User: What surface does this nanobody cover on its target, a DUF4398 domain-containing protein from Pseudomonadota?

Target: MKNSPVLMMWLTLLCASVQAADMDAFFANAKNEKGFAASTAAGQVVAGRQRIMAACAEAKTKNPAADCACVERELGQVSDRTFYYESVLAYQAYREKVEALEADDQARYAQLKQQHAQRLSLSRRLETACGKF

Starting nanobody: QVQLQESGGGLVQAGGSLRLSCAASGSTQFIVSMGWYRQAPGKEREFVAGISFRGRTNYADSVKGRFTISRDNDTVYLQMNSLKPEDTAVYYCAAGEPLFGLADRLNYYWGQGTQVTVSS

A model of the two together, with the target as the first chain:
Amino acid sequence: MKNSPVLMMWLTLLCASVQAADMDAFFANAKNEKGFAASTAAGQVVAGRQRIMAACAEAKTKNPAADCACVERELGQVSDRTFYYESVLAYQAYREKVEALEADDQARYAQLKQQHAQRLSLSRRLETACGKF
Amino acid sequence: QVQLQESGGGLVQAGGSLRLSCAASGSTQFIVSMGWYRQAPGKEREFVAGISFRGRTNYADSVKGRFTISRDNDTVYLQMNSLKPEDTAVYYCAAGEPLFGLADRLNYYWGQGTQVTVSS
Repeated sequence: MKNSPVLMMWLTLLCASVQAADMDAFFANAKNEKGFAASTAAGQVVAGRQRIMAACAEAKTKNPAADCACVERELGQVSDRTFYYESVLAYQAYREKVEALEADDQARYAQLKQQHAQRLSLSRRLETACGKF
Repeated sequence: QVQLQESGGGLVQAGGSLRLSCAASGSTQFIVSMGWYRQAPGKEREFVAGISFRGRTNYADSVKGRFTISRDNDTVYLQMNSLKPEDTAVYYCAAGEPLFGLADRLNYYWGQGTQVTVSS
């Protein structure tokens, strides 16, 4: 928490600017900028988008109500930078949950599941707009 | 993209041993698990052994005590001892990574498979 008069203005921006500031802070780290550039050059960002659409198509074979056109549309509104950032968040979230699970720390595991559902804004956006698949 | 290169398959007498290897290359920074599946003719592909990024191992009941999975960086090994004719199958290496924004799901990459044949 920054102790300044700007703190009061900061509180009114918390929901939106915390996510934007988090992504800005992420890319301010040169390692993450290099990772994004390398992933883009290797076609990994494009392949990642395709994998989400393939997962939806497979889910639709078991749940015809799955709305993959909605998923494609919503995902198409997301920049490659945002998509890469969210991919790293999903990776970090998975690792943290596995570490808790393998340490047999069920309270920590449940806490992490809840925290990650709140932080993973693209996952929440897709589910809210398009339903689960 | 991730490429998986398998090796070490072949023909062996019952009671013998084989060691499979699988090297992952390409964009491997998001891989959180690697493992082995197998598919015999006319059967569904089944899980054999897996290892997490932390080194935790899991085995199918049918191979426990006979097979050992291990990892060195982006290469996993499957040591198969006391082989039985029932172990005859194509063995596939698999690597899993979380989908973007779907933290509870893994997307899997697959190798081309290596044949293991155990003669009676």

Reply: It covers a mostly helical face. CDR1 lies against target Gln44, Tyr84, Val88 and Tyr91, CDR2 meets the acidic Glu99 and Glu102, and CDR3 spreads over Arg51, Phe83, Tyr94 and Phe133. Numbering is sequential along each chain, not by an antibody scheme, and swaps are always in the nanobody. Every structure and effect on binding here is a computed estimate, presumably sensible but never measured.

User: What does Phe30Leu + Leu102Ile + Leu106Gln do?

Reply: It brings a large predicted loss, with no reliable pose. In the start, Phe30 rests on target Tyr84, Val88 and Tyr91, Leu102 on Phe133, and Leu106 on Tyr94. Disturbing these hydrophobic contacts together may be too much.

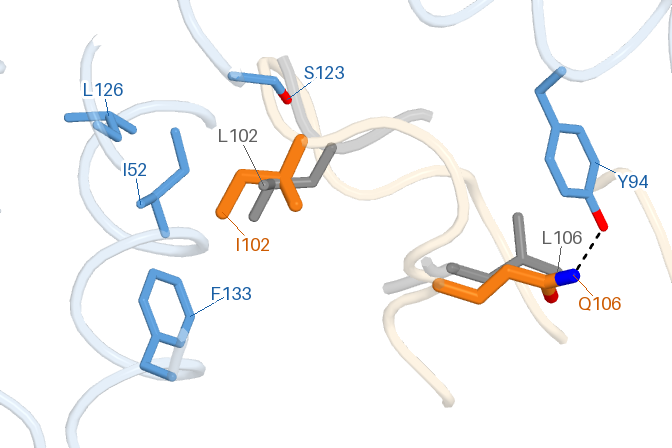
Leu102Ile and Leu106Gln near target Tyr94 and Phe133, with old side chains gray, new ones orange and target residues blue. In every panel, a dashed line is a polar contact in that particular model; some don't hold up in repeat predictions, and the text doesn't count them.

User: And Arg54Tyr + Phe100His?

Reply: Again the predicted loss is large and the placement uncertain. Tyrosine cannot replace Arg54's salt bridges to target Glu99 and Glu102, and histidine is more polar than the phenylalanine lying on target Phe83 and Ser87. Either could matter.

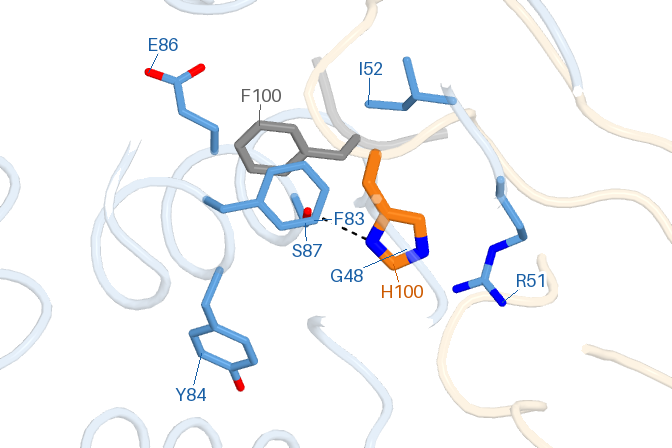
Phe100His near target Phe83 and Ser87.

User: How about Leu99His + Ala103Leu + Asn107Glu, all in CDR3?

Reply: A large predicted loss follows. Leu99 and Asn107 originally lean on target Arg51, and Ala103 on Ala90. With no trustworthy new pose, the contacts cannot say why.

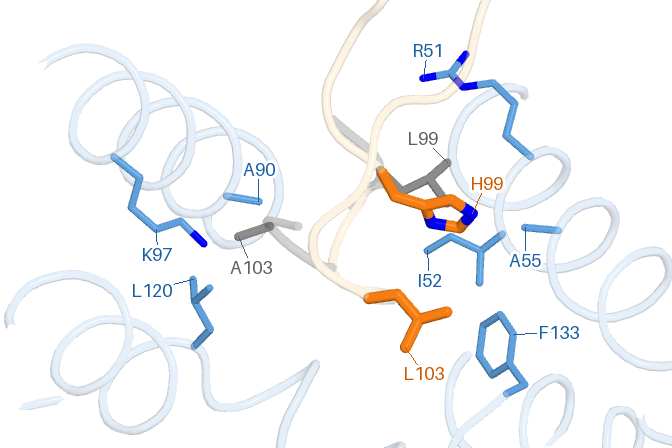
Ala103Leu and Leu99His, laid onto the earlier pose, near target Arg51 and Ala90.

User: Arg54Tyr + Ala103Val + Leu106Tyr?

Reply: This is a large predicted loss, without a dependable pose. Arg54's charge goes again, while bulkier residues replace those against target Ala90 and Tyr94. The repeat casts suspicion on Arg54Tyr but does not isolate it.

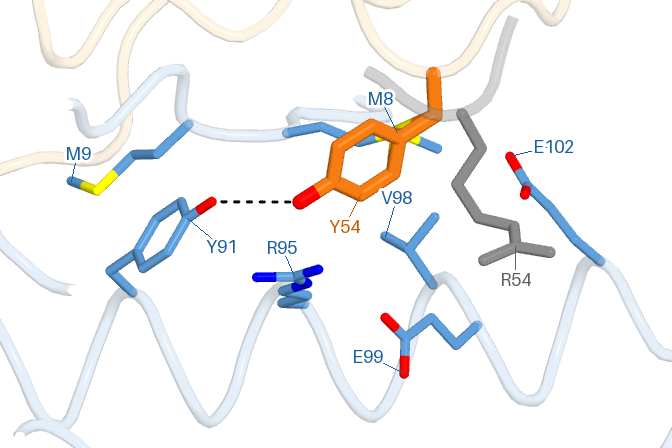
Arg54Tyr near target Glu99 and Glu102.

User: What about Leu99Ile + Leu102Met + Leu106Trp?

Reply: The variant suffers a large predicted loss and cannot be placed with confidence, so the start remains the incumbent. These CDR3 leucines contact target Arg51, Phe133 and Tyr94, respectively. All stay hydrophobic, so shape may be the trouble, perhaps tryptophan's bulk.

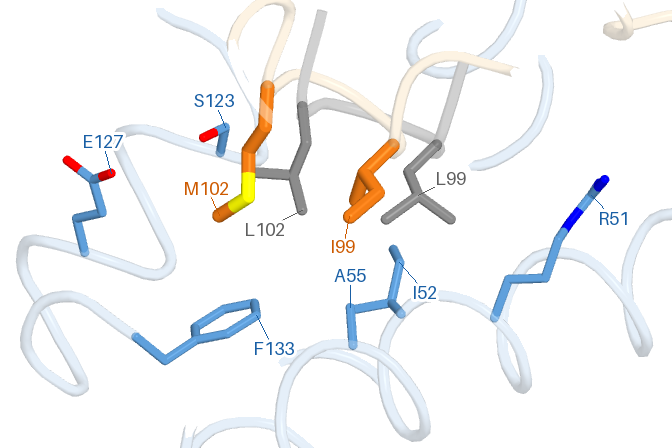
Leu102Met and Leu99Ile near target Arg51, Ile52 and Phe133.

User: Thr28Ile + Phe100Val + Asn107His?

Reply: A large predicted gain makes this the incumbent. Val100 keeps target Phe83 and Ser87 and adds Glu86, suggesting that a compact hydrophobic side chain seats well there. His107 still leans on target Arg51 and now hydrogen-bonds to it. Position 28, in CDR1, has no lasting contact either way.

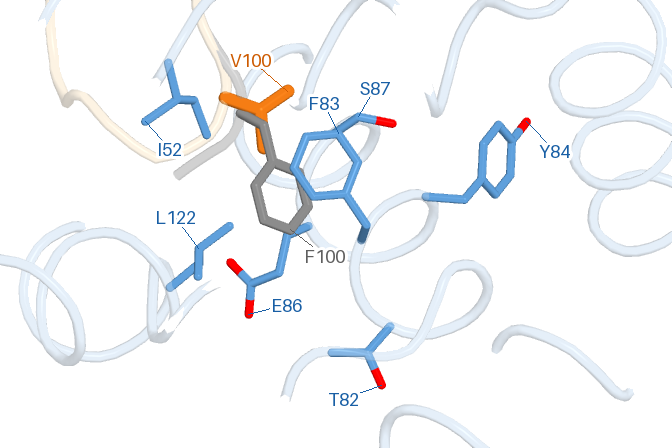
Phe100Val near target Phe83, Glu86 and Ser87.

User: What happens with Ser52Lys + Asp104Asn?

Reply: The result is a predicted loss. In CDR2, Lys52 trades serine's hydrogen bond to target Glu102 for contact with Val98, so a nearby acid does not guarantee a salt bridge. Asn104 reduces the salt bridge with target Lys97 to a hydrogen bond.

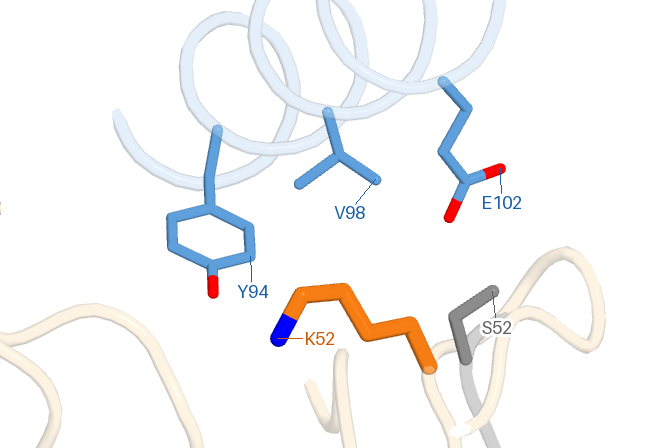
Ser52Lys near target Val98 and Glu102.

User: And Ala103Arg + Asp104Gly?

Reply: That is a predicted gain, and both swaps are kept. Ala103 only grazes target Ser123 in the incumbent, whereas the long arginine reaches His116, Ala117 and Leu120 and forms a salt bridge with Glu127. This plausibly outweighs losing Asp104's bridge to target Lys97 and Gly101's backbone hydrogen bond to Ser123.

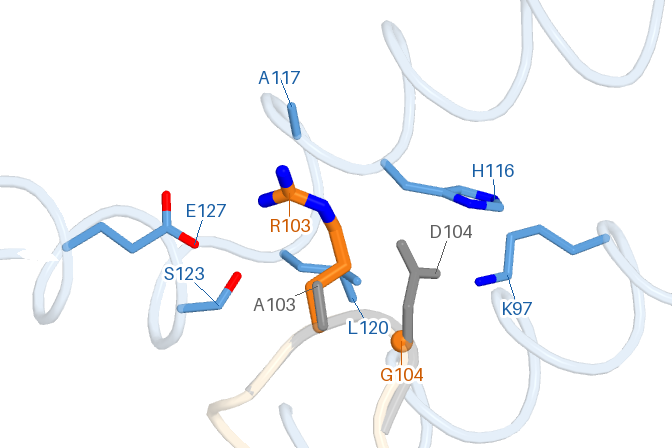
Ala103Arg and Asp104Gly near target Lys97, His116, Leu120 and Glu127.

User: Ser27Leu + Gln29His + Arg103His?

Reply: These give a predicted loss. Both CDR1 positions lose hydrogen bonds to target Gln44, though Leu27 touches it and Ala42. Shorter and mostly neutral, His103 retains only target His116, giving up the Glu127 salt bridge.

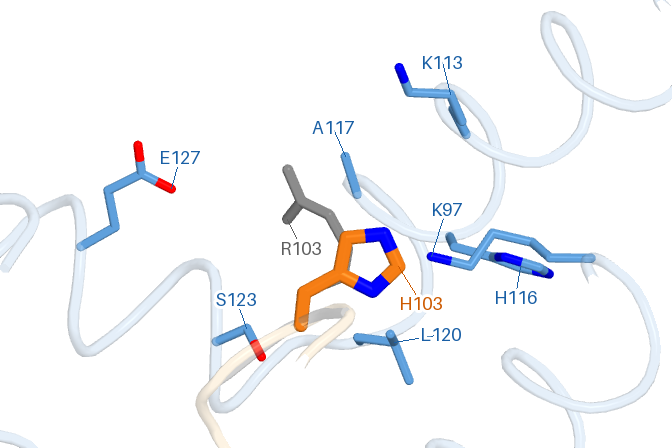
Arg103His near target His116, Leu120 and Glu127.

User: How does Ser33Ala + Ser52Asn + Leu99Ile fare?

Reply: It earns a predicted gain and becomes the incumbent. Asn52 preserves the hydrogen bond to target Glu102, Ile99 eases away from Arg51, and position 33 has no stable contact before or after. The benefit may be indirect, since Phe30 adds target Gln44 and Ser87, and framework Gln1 reaches Ala47.

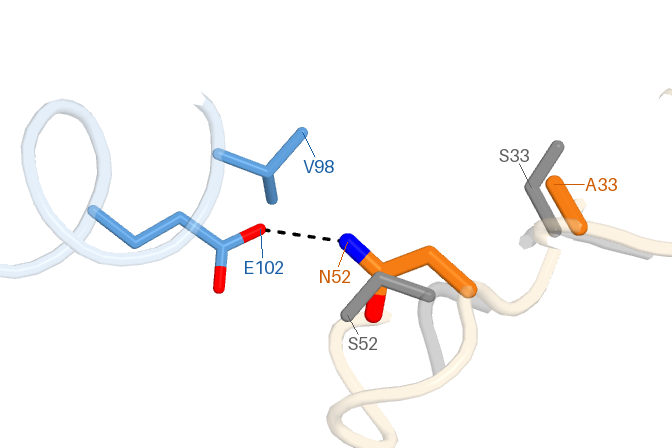
Ser52Asn and Ser33Ala, with target Val98 and Glu102.

User: Ser27Lys + Val32Ile + Leu106Ile?

Reply: A predicted loss results. Ile32 keeps target Tyr91 and Tyr94, and Ile106 keeps Tyr94, so those contacts explain little. Lys27 retains the backbone hydrogen bond to target Gln44 but stops nestling against it, and Gln29 and Phe30 also leave Gln44, possibly loosening CDR1.

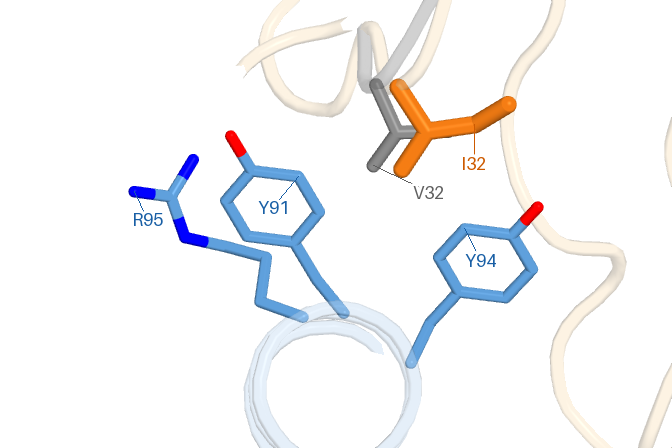
Val32Ile near target Tyr91 and Tyr94.

User: What of Phe30Tyr + Val100Asp + His107Asp?

Reply: Here the predicted loss is large. Tyr30 keeps only target Tyr91 from phenylalanine's broad patch. Asp100 leaves target Phe83, Glu86 and Ser87, perhaps because an acid is unwelcome beside a ring and another acid. Asp107 touches target Arg51 but loses the hydrogen bond.

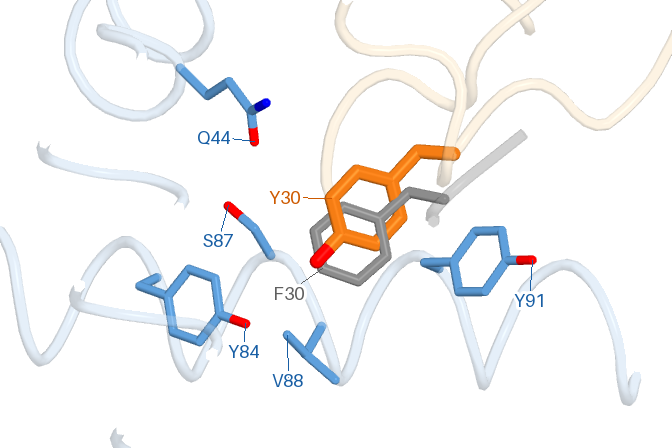
Phe30Tyr near target Tyr84, Val88 and Tyr91.

User: Ser27His + Arg56Thr?

Reply: The prediction is essentially unchanged, and the incumbent stays. His27 trades a backbone hydrogen bond to target Gln44 for a hydrogen bond to Ser39. In CDR2, Thr56 keeps arginine's contact with target Glu102 and adds a hydrogen bond, so positive charge seems optional there.

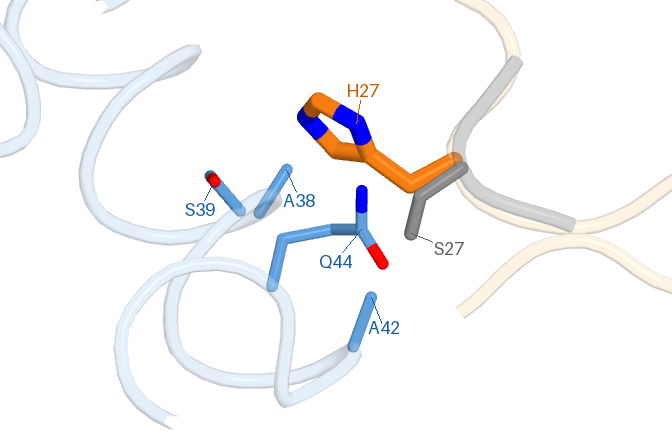
Ser27His near target Ser39, Ala42 and Gln44.

User: And Pro98Ser + Gly101Leu + Tyr109Arg?

Reply: They produce a large predicted loss, with no credible pose. Pro98 sits on target Ala90 and Tyr94, and it and Gly101 may shape CDR3. Tyr109 hydrogen-bonds to target Arg51, which an arginine might repel.

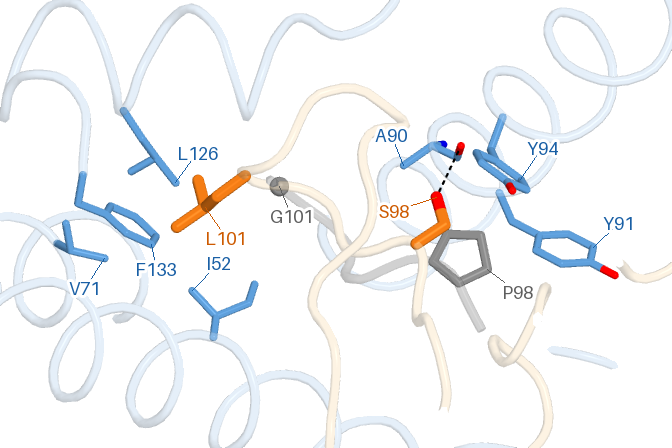
Gly101Leu and Pro98Ser near target Ile52, Ala90 and Tyr94.

User: Ser27Thr + Glu97Tyr + Leu102Met?

Reply: This comes out about level in the predictions and is not kept. Tyr97 replaces a salt bridge to target Arg51 with packing, Met102 holds Phe133 while exchanging Ile52 for Ala55, and Thr27 touches Gln44 and Ala47 without its backbone bond. New hydrogen bonds from the nanobody's Gln1 and Gly26 may compensate.

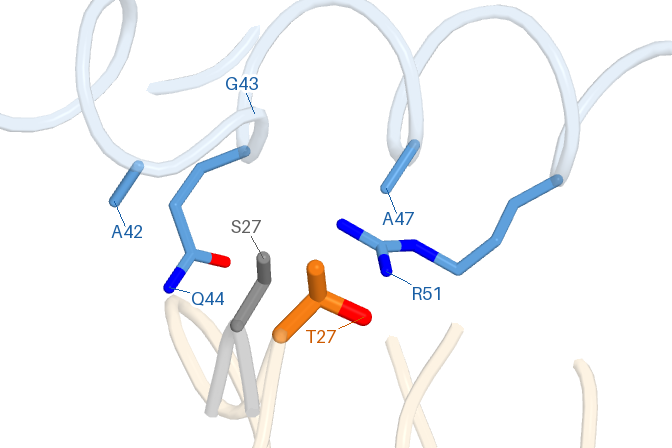
Ser27Thr near target Gln44 and Ala47, with the old binder laid onto the new pose.

User: What does Phe30Thr + Ile31Leu + Arg105Ser do?

Reply: It causes a large predicted loss. Position 31 skims target Tyr91 either way, and Ser105 drops only faint contacts with Ala55 and Phe133. The likeliest cause is Thr30, which scarcely reaches target Tyr91 and abandons the rest of the phenylalanine's patch.

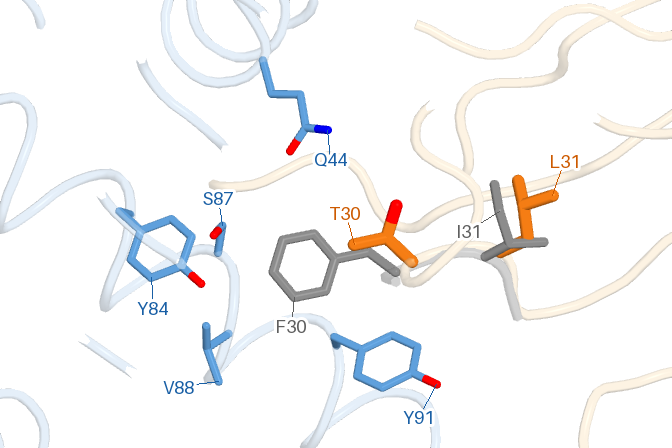
Phe30Thr and Ile31Leu near target Tyr84, Val88 and Tyr91.

User: Arg56Glu + Arg105Thr + Leu106Thr?

Reply: The predictions show a large loss. Glu56 puts negative charge beside target Glu102, and Asn52 and Arg54 lose their bonds to that residue, which suggests repulsion. Thr106 hardly meets target Tyr94, and Thr105 loses arginine's light contacts.

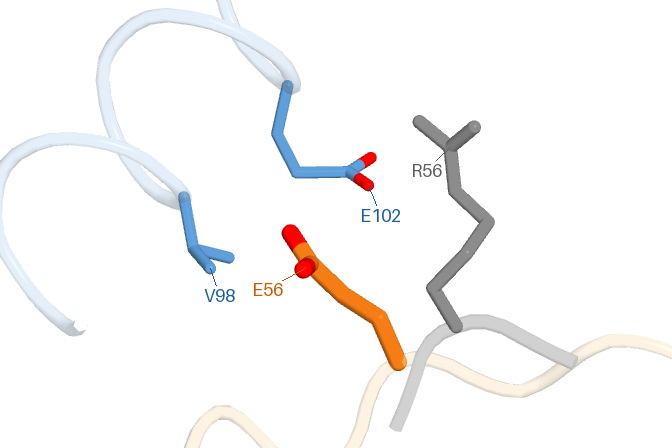
Arg56Glu near target Val98 and Glu102.

User: Ser27Leu + Val32Tyr + Val100Trp?

Reply: That too is a large predicted loss. Leu27 spreads toward target Ala38 and Ser39 but loses its backbone bond to Gln44. Tyr32 leaves target Tyr91 for Val98 and Glu102, while Trp100 leaves Glu86 and stretches to Ser39, Gln44 and Val45. The bulk may distort the fit despite the added contacts.

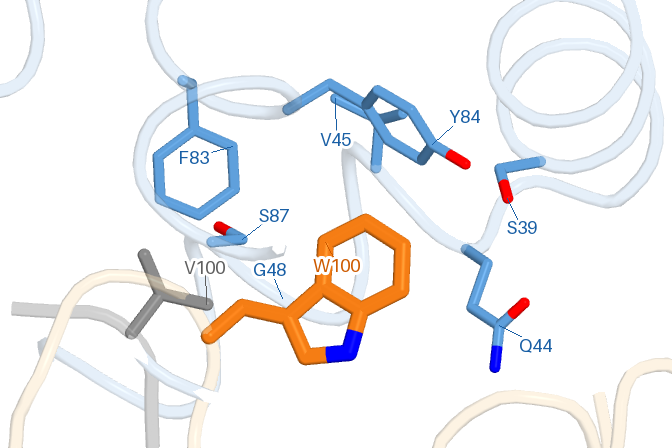
Val100Trp near target Gln44, Phe83 and Ser87.

User: Which design comes out best overall?

Reply: The incumbent, a large predicted gain over the start with a confidently modelled interface. It carries Thr28Ile + Ser33Ala + Ser52Asn + Leu99Ile + Phe100Val + Ala103Arg + Asp104Gly + Asn107His.

Final nanobody: QVQLQESGGGLVQAGGSLRLSCAASGSIQFIVAMGWYRQAPGKEREFVAGINFRGRTNYADSVKGRFTISRDNDTVYLQMNSLKPEDTAVYYCAAGEPIVGLRGRLHYYWGQGTQVTVSS

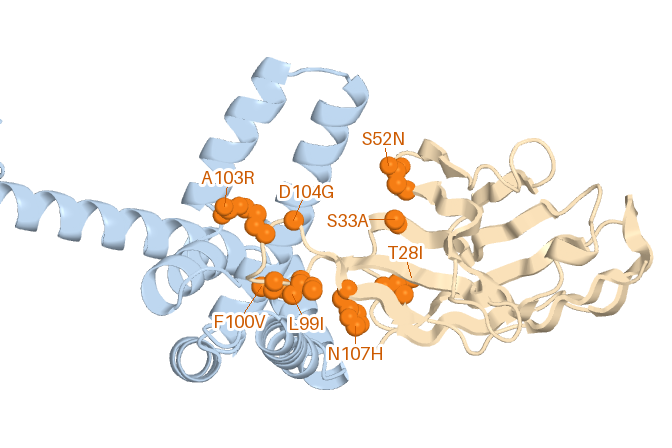
The whole final complex, with the target pale blue, the binder pale orange and side chains that differ from the start as orange spheres.

User: So what does this target want from a binder?

Reply: The predictions favor a fitted hydrophobic center: Phe30 on target Tyr84, Val88 and Tyr91, compact valines at 32 against Tyr91 and at 100 against Phe83, and Pro98 and Leu106 on Tyr94. Around it, they favor hydrogen-bonding His107 and Tyr109 at target Arg51, Asn52 and positive Arg54 at the Glu99 and Glu102 patch, and a long Arg103 reaching His116 and Leu120, although its Glu127 salt bridge is absent from the final model. Positions 27, 56, 97 and 102 appear to allow some variation.

They disfavor acids at 56 or 100, large rings at 32, 100 or 106, and replacing Phe30, Arg54 or Leu106. Because the swaps come in groups, each preference is an inference.